# Designing a minibinder against adenosine monophosphate-protein transferase

A proline, its ring closed back onto the backbone, stands near the beginning of a helix on the surface of adenosine monophosphate-protein transferase. Glutamates, alanines and a lysine follow it along the helix, and a strand bearing a tyrosine lies nearby. This site is the subject of a series of edits to a helical minibinder of 84 residues.

Target sequence: MVRIEVIDIEKPEGVEVIIGQGNFSIFTVDDLARALLTAVPGIKFGIAMNEAKPQLTRYTGNDPELEALAAKNAVKIGAGHVFVILMKNAYPINVLNTIKNHPAVAMIYGASENPFQVIVAETELGRAVIGVVDGKAANKIETDEQKKERRELVEKIGYKID

Starting binder sequence: GPVIAALEALLARLRAQGGRPVSDADREEVKAVLRELIDFFDRHGDPDASDFTRNALEKVDEYDAAQIIAYLEFLLRIAREAAQ

This is the structural model for those sequences.
Amino acid sequence: MVRIEVIDIEKPEGVEVIIGQGNFSIFTVDDLARALLTAVPGIKFGIAMNEAKPQLTRYTGNDPELEALAAKNAVKIGAGHVFVILMKNAYPINVLNTIKNHPAVAMIYGASENPFQVIVAETELGRAVIGVVDGKAANKIETDEQKKERRELVEKIGYKID
Amino acid sequence: GPVIAALEALLARLRAQGGRPVSDADREEVKAVLRELIDFFDRHGDPDASDFTRNALEKVDEYDAAQIIAYLEFLLRIAREAAQ
């Protein structure tokens, strides 16, 4: 029997979340935390990771609220080897390559500032992440004016589409 | 209560120091307050807050002034919530 559960990610507005899974046998949450600090000076973050043996949520960071929330969210997800990063003063594009290339990281499920949910399946063995909900469903196709506005914003922040 | 008042006074002093390195004496006071907070959270039946505080105590010698202030501010907030 498989039971489906939706886990609301608790985080303040404006905080980015990254949810992934890895194998941290000789690496720890501290090794991933060091990678974030190297990638983005001034990052504020909390990171938590669920171990299967012992069955504990490990955590670290440099922002006490984000550390506590990352741990709380990871426990709520409960899936083994899942990690949760909550961060501010950084964007996912600043860190995703560092995370993806980390030797202990197997996959990333999602990265977003939006309201976020994790969908888990519970089995006799444990819990699995089967999907994420990243913000509200899309329901409209942009107009030509909205496309122009989008491109002007990108140019304003120094990022050109050529 | 008395641990909350001690924490408030300690934060006021550390903030007034403007980010200067924390003195050895002030570090010992931070540790003493963290130990009292551990007992406080245990008495209020909050093992998660108690464990968080133990982890902060273990790492406090590695923290700079800004980090110490951030951790104490967070602990003050949850201690006030527990006291209500």

All structures and binding outcomes here are computed predictions, not laboratory measurements. Each round edits the best design so far, called the parent, and is judged against it. Edits always refer to the binder. The starting design has no reliably predicted position on the target.

## Round 1: K59S

The binder is altered by K59S, and its predicted grip on the target loosens. The edit replaces a long, positively charged side chain on helix 3 with a short polar one. Neither version docks convincingly, so no particular contact can account for the difference. The starting design remains the parent.

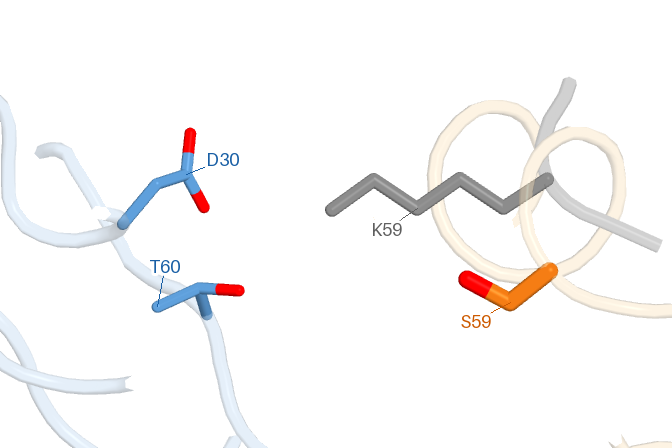
K59S near target Asp30 and Thr60, with the old side chain in gray, the new one in orange and the target's residues in blue. Throughout, dashed lines are the polar contacts of just the one model drawn; only those that persist from model to model count as bonds in the text.

## Round 2: D48F and A70D

Predicted affinity for the variant with D48F and A70D goes up. A defined pose now emerges, in which Phe48 on binder helix 3 rests against target Ala68 and Ala71, while Asp70 on binder helix 4 lies against target Pro64. Alanines leave a shallow, nonpolar surface that plausibly suits a phenyl ring better than a carboxylate. The edits arrive together and cannot be credited separately. Both pass into the new parent.

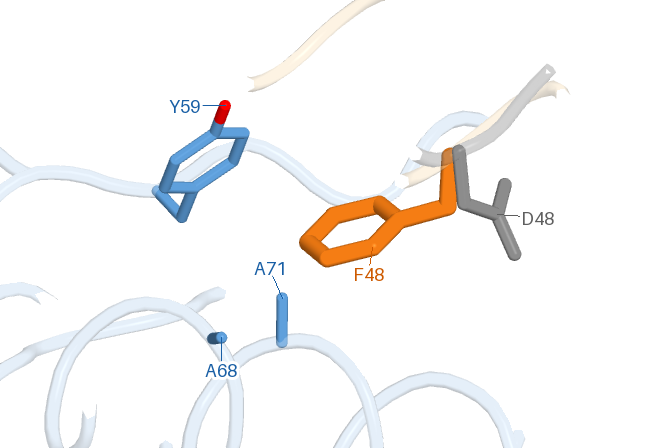
D48F beside target Tyr59, Ala68 and Ala71.

## Round 3: F74Y

When F74Y is introduced, the predicted verdict for binding is improvement. On binder helix 4, the tyrosine covers target Pro64, Glu65 and Ala68, just as the phenylalanine does. Unchanged contacts leave the gain unexplained, although a ring with a polar tip may be better suited to a patch bordered by glutamate and water. Tyr74 is carried forward.

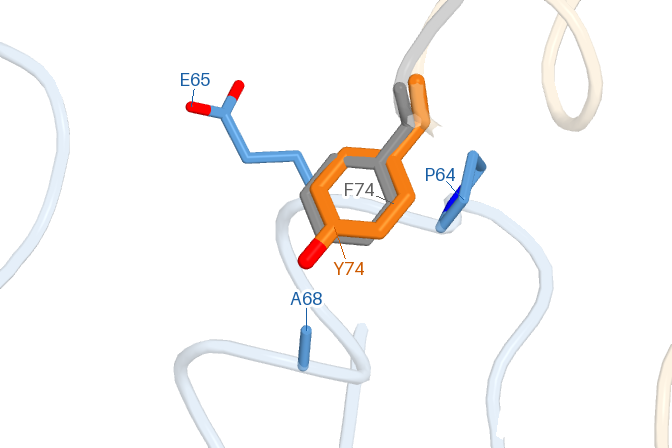
F74Y against target Pro64, Glu65 and Ala68.

## Round 4: Y74N

Versus the parent, Y74N is predicted to bind far worse. The ring that spans target Pro64, Glu65 and Ala68 gives way to a small amide, and the binder no longer settles into a dependable pose. Polarity alone is evidently insufficient here, and the broad face of the ring probably does most of the work. The parent keeps Tyr74.

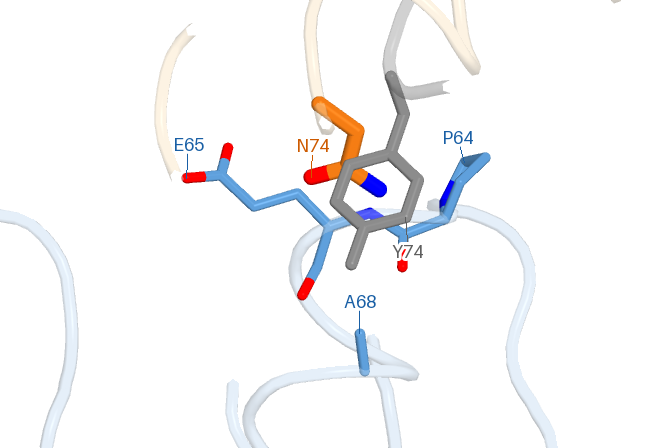
Y74N with target Pro64, Glu65 and Ala68.

## Round 5: D42R, Q67R and I69R

Swapping in D42R, Q67R and I69R yields a stronger predicted binder. Gln67, on binder helix 4, has no lasting contact with the target, whereas Arg67 hydrogen-bonds to the backbone of target Gly61 and forms a salt bridge with target Glu67. Arginine has the reach, charge and hydrogen-bond donors to serve both partners. Binder positions 42, on helix 2, and 69, on helix 4, make no steady contact before or after.

The neighboring packing also shifts. Binder Phe52 comes to rest on target Glu67 and Ala68, binder Phe48 loses a contact with target Tyr59, and binder Tyr71 stops packing against target Glu67. Arg67 is the most obvious candidate for the gain, but it is not tested alone. All three edits are retained.

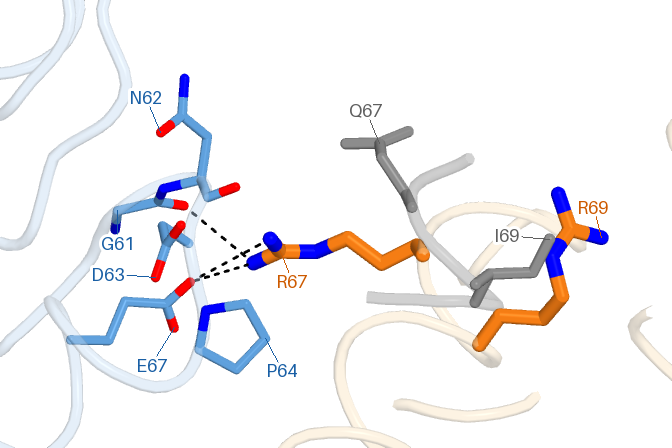
Q67R and I69R near target Gly61, Asn62, Asp63, Pro64 and Glu67.

## Round 6: R67N and D70I

The binder is altered by R67N and D70I, and its modelled grip is greatly loosened. No trustworthy pose remains. Asparagine is uncharged and probably too short to replace the arginine's links to target Gly61 and Glu67. Isoleucine, meanwhile, puts a branched hydrocarbon where the aspartate meets target Pro64. Either edit or both could be responsible, and neither is kept.

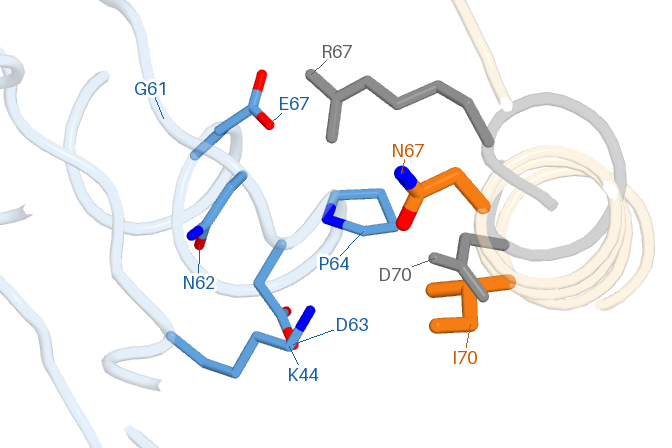
R67N and D70I among target Lys44, Gly61, Asn62, Pro64 and Glu67.

## Round 7: D26L and A49M

Predicted affinity for the variant with D26L and A49M rises. Binder position 26, on helix 2, and position 49, on helix 3, have no persistent target contact in either design, so the contacts offer no explanation. The larger nonpolar side chains may steady the binder's own fold, particularly beside its Phe48, but this is conjecture. The pair joins the parent.

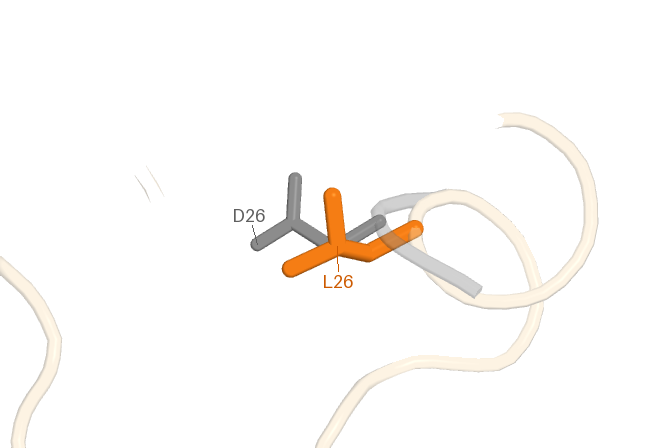
D26L, with no target residue close enough to be drawn.

## Round 8: F48D, K59L and Y71R

When F48D, K59L and Y71R are introduced, the predicted verdict is severe impairment. In the parent, Phe48 lies across target Ala68, Ala71 and Lys72. Binder Tyr71, on helix 4, packs against target Pro64 and hydrogen-bonds to target Glu67, while binder Lys59 has no steady partner on the target. The variant cannot be placed with confidence. Exchanging two interface rings for charged side chains is the likely cause, though the blame cannot be apportioned. The parent stands.

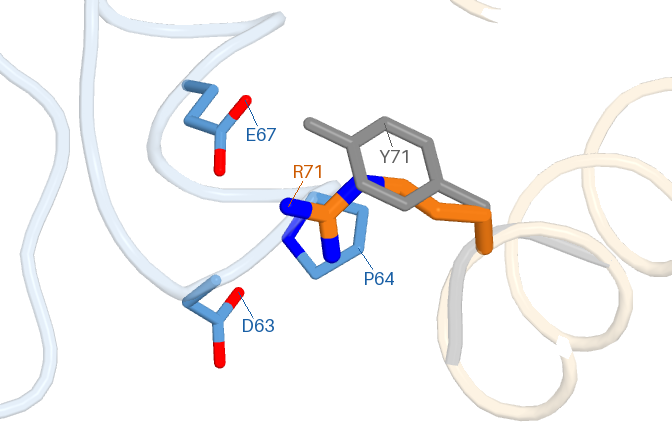
Y71R near target Asp63, Pro64 and Glu67, with the variant laid onto the earlier design's pose.

## Round 9: F48M

Versus the parent, F48M binds worse in the prediction. Methionine still reaches target Ala71 and Lys72 but loses the contact with target Ala68. A flexible nonpolar chain thus preserves a pose, yet appears to cover the shallow alanine surface less fully than a flat ring. Phe48 stays.

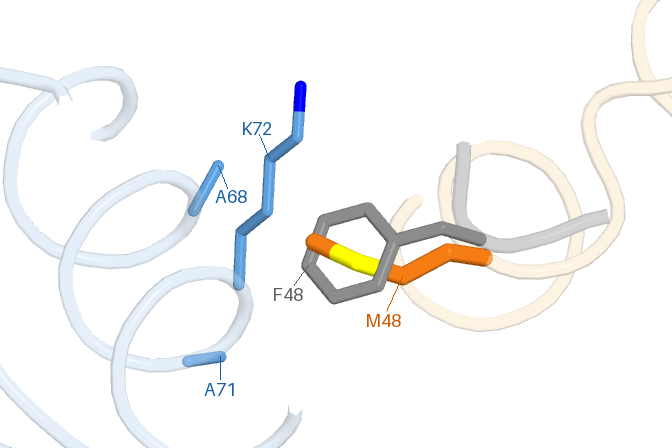
F48M against target Ala68, Ala71 and Lys72.

## Round 10: E36R

Swapping in E36R leaves the binder about equally good in predicted binding. The edit reverses a charge on helix 2, but neither side chain engages the target consistently, which probably explains the indifference. The parent is unchanged.

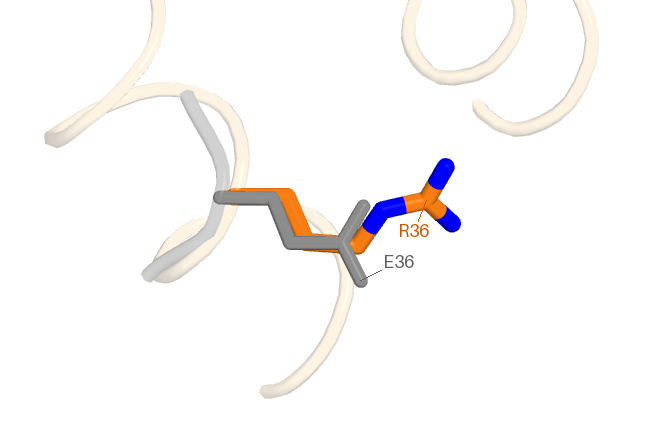
E36R, with no target residue near enough to appear.

## Round 11: G1S and G19D

The binder is altered by G1S and G19D, and its predicted grip stays much as it was. Both positions lie in binder loops, one at the amino terminus, and neither holds a contact with the target before or after. Giving up the flexibility of these glycines brings no evident benefit, and the edits are set aside.

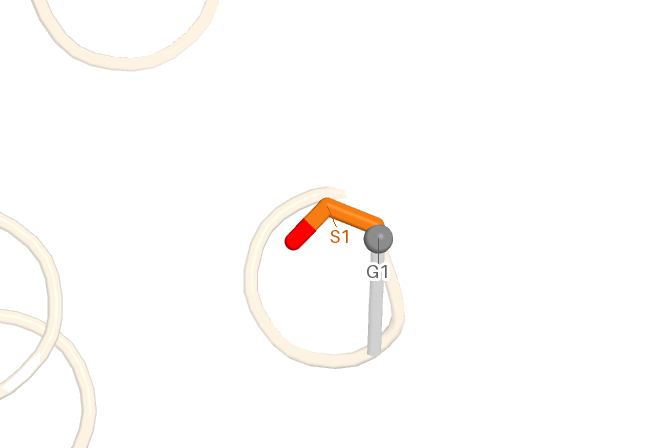
G1S, with no target residue within drawing distance.

## Round 12: D70E

Predicted affinity for the D70E variant stays about the same. Glutamate preserves the negative charge and, like aspartate, leans on target Pro64. Binder Arg67 additionally packs against target Asn62 and hydrogen-bonds to its backbone. The position seems to accept either acid, and the added contacts show that a busier interface need not be predicted to bind more tightly. Asp70 remains in the parent.

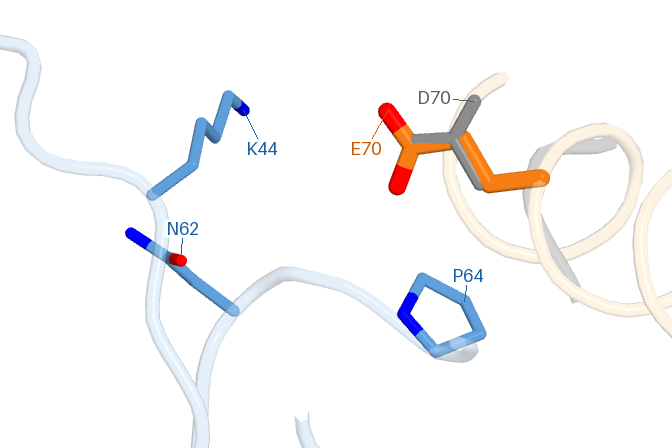
D70E near target Lys44, Asn62 and Pro64.

## Round 13: Y74L

When Y74L is introduced, the predicted verdict for binding is impairment. Leucine keeps contact with target Pro64 and Glu65 but no longer touches target Ala68. The penalty is milder than with asparagine in round 4, which suggests that nonpolar bulk supplies part of what this position needs and an aromatic ring extends the coverage. Tyr74 is retained.

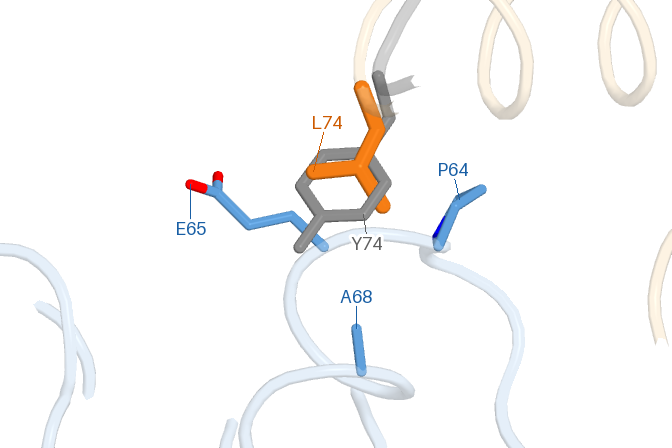
Y74L beside target Pro64, Glu65 and Ala68.

## Round 14: E36R and L57R

Versus the parent, the variant with E36R and L57R is predicted to bind about equally well. Neither binder position 36 nor position 57, on helix 3, has a stable target contact in either design. Since E36R alone makes little difference, L57R appears to be tolerated too. Extra positive charge does not seem to help without a partner, and neither edit is adopted.

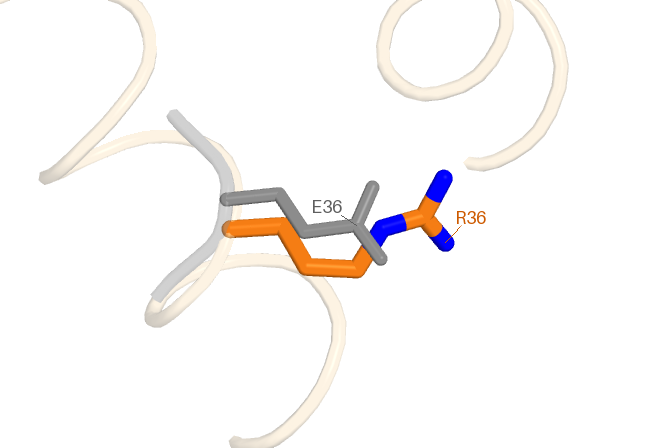
E36R, shown without target residues because none lies close enough.

## Round 15: F48M and Y71K

Swapping in F48M and Y71K leaves a much weaker predicted binder. The variant has no dependable pose. F48M alone retains one and costs less, so the additional damage points to Y71K, at least in this background. Lysine could in principle pair with target Glu67, but it lacks the ring that binder Tyr71 lays against target Pro64 while hydrogen-bonding to that glutamate. Both edits are discarded.

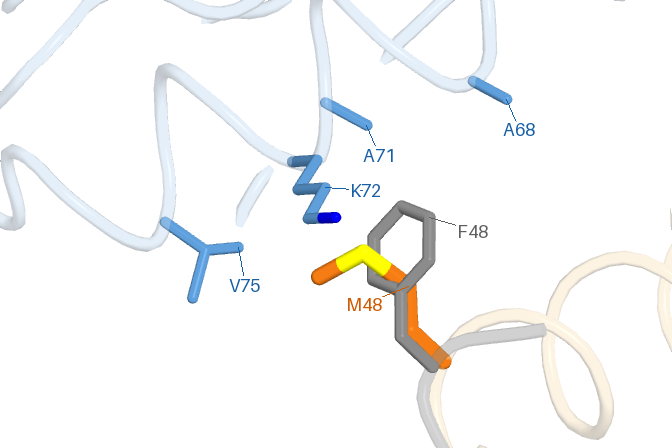
F48M with target Ala68, Ala71, Lys72 and Val75.

## Round 16: F48Y and R67T

The binder is altered by F48Y and R67T, and its predicted grip loosens sharply. Binder Tyr48 packs on target Ala68 and Ala71 and hydrogen-bonds to the backbone of Ala68, but loses the phenylalanine's contact with target Lys72. The short binder Thr67 keeps neither of the arginine's links to target Gly61 and Glu67. The new hydrogen bond does not rescue the variant, and this round cannot separate the two edits. The parent is kept.

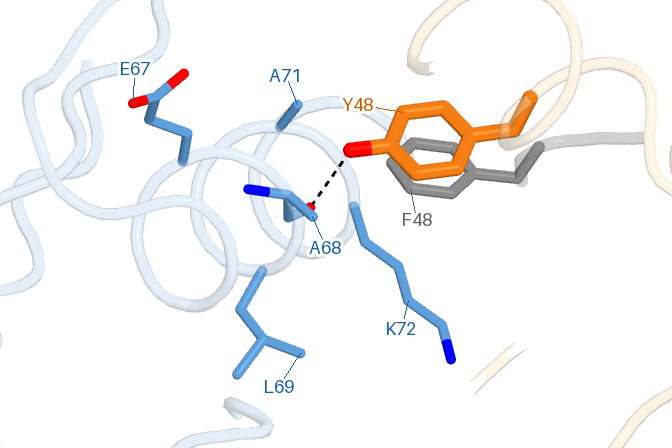
F48Y near target Glu67, Ala68, Leu69, Ala71 and Lys72.

## Round 17: F48Y

Predicted affinity for the F48Y variant falls steeply. The ring leaves target Ala68 and Ala71 and instead meets target Lys72 and Val75, farther along the helix. The added hydroxyl seems hard to accommodate, since the result is poor whether the ring stays on the alanines, as in round 16, or slides away. Because this edit suffices for a large loss, that earlier round says little about R67T itself. The same addition of a hydroxyl helps at binder position 74, so its value depends on its surroundings. Phe48 is retained.

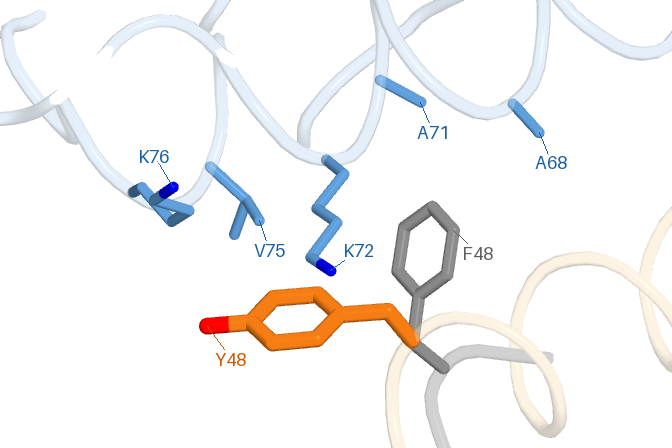
F48Y alongside target Ala68, Ala71, Lys72, Val75 and Lys76.

## Round 18: A9R, R15Q and R54Q

When A9R, R15Q and R54Q are introduced, the predicted verdict is essentially no change. Binder positions 9 and 15 lie on helix 1 and position 54 on helix 3, and none keeps a target contact with either side chain. Rearranging these charges appears to leave the interface undisturbed, and the edits are not carried forward.

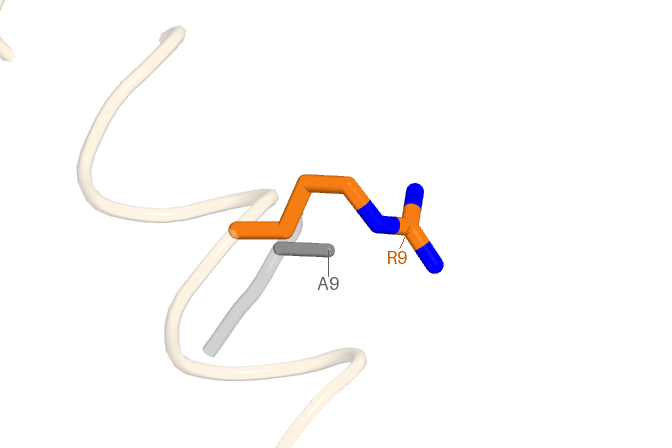
A9R, with no target residue close enough to be shown.

## The best design and what the target wants

The best design is the one formed in round 7, carrying D26L, D42R, D48F, A49M, Q67R, I69R, A70D and F74Y. It is predicted to bind far better than the start, and its interface is modelled with confidence.

Final binder sequence: GPVIAALEALLARLRAQGGRPVSDALREEVKAVLRELIDFFRRHGDPFMSDFTRNALEKVDEYDAARIRDYLEYLLRIAREAAQ

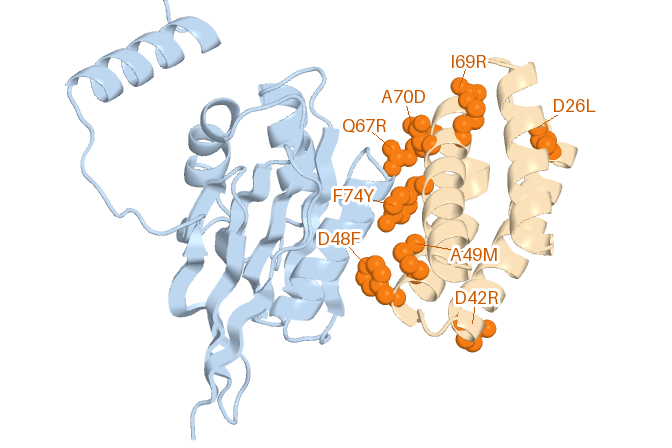
The whole final complex, with the target in pale blue, the binder in pale orange and the side chains that differ from the start as orange spheres.

The predictions favor aromatic side chains on binder helices 3 and 4, laid over the target's proline and alanines. Binder position 48 does best with phenylalanine, spanning target Ala68, Ala71 and Lys72. Position 74 does best with tyrosine, covering target Pro64, Glu65 and Ala68. Binder Tyr71 combines packing on target Pro64 with a hydrogen bond to target Glu67. Binder Phe52, which is never edited, rests on target Tyr59, Pro64, Glu67 and Ala68.

Around these rings, the favored design supplies matched polar partners. Binder Arg67 links the backbone of target Gly61 to target Glu67, although its contribution is never isolated, and either aspartate or glutamate serves at binder position 70 beside target Pro64. Binder Asn55 packs against and hydrogen-bonds to target Tyr59, and binder Arg77 forms a salt bridge with target Glu65. Neither of these last two is varied.

The predictions disfavor methionine and especially tyrosine at binder position 48, and leucine and especially asparagine at position 74. Variants that put a basic side chain at position 71 or shorten Arg67 also fare badly, though always in company with other edits. Changes of charge away from the interface mostly make little difference. What the modelled site chiefly rewards is close aromatic coverage of its shallow helical face, with polar groups where the target offers them a partner.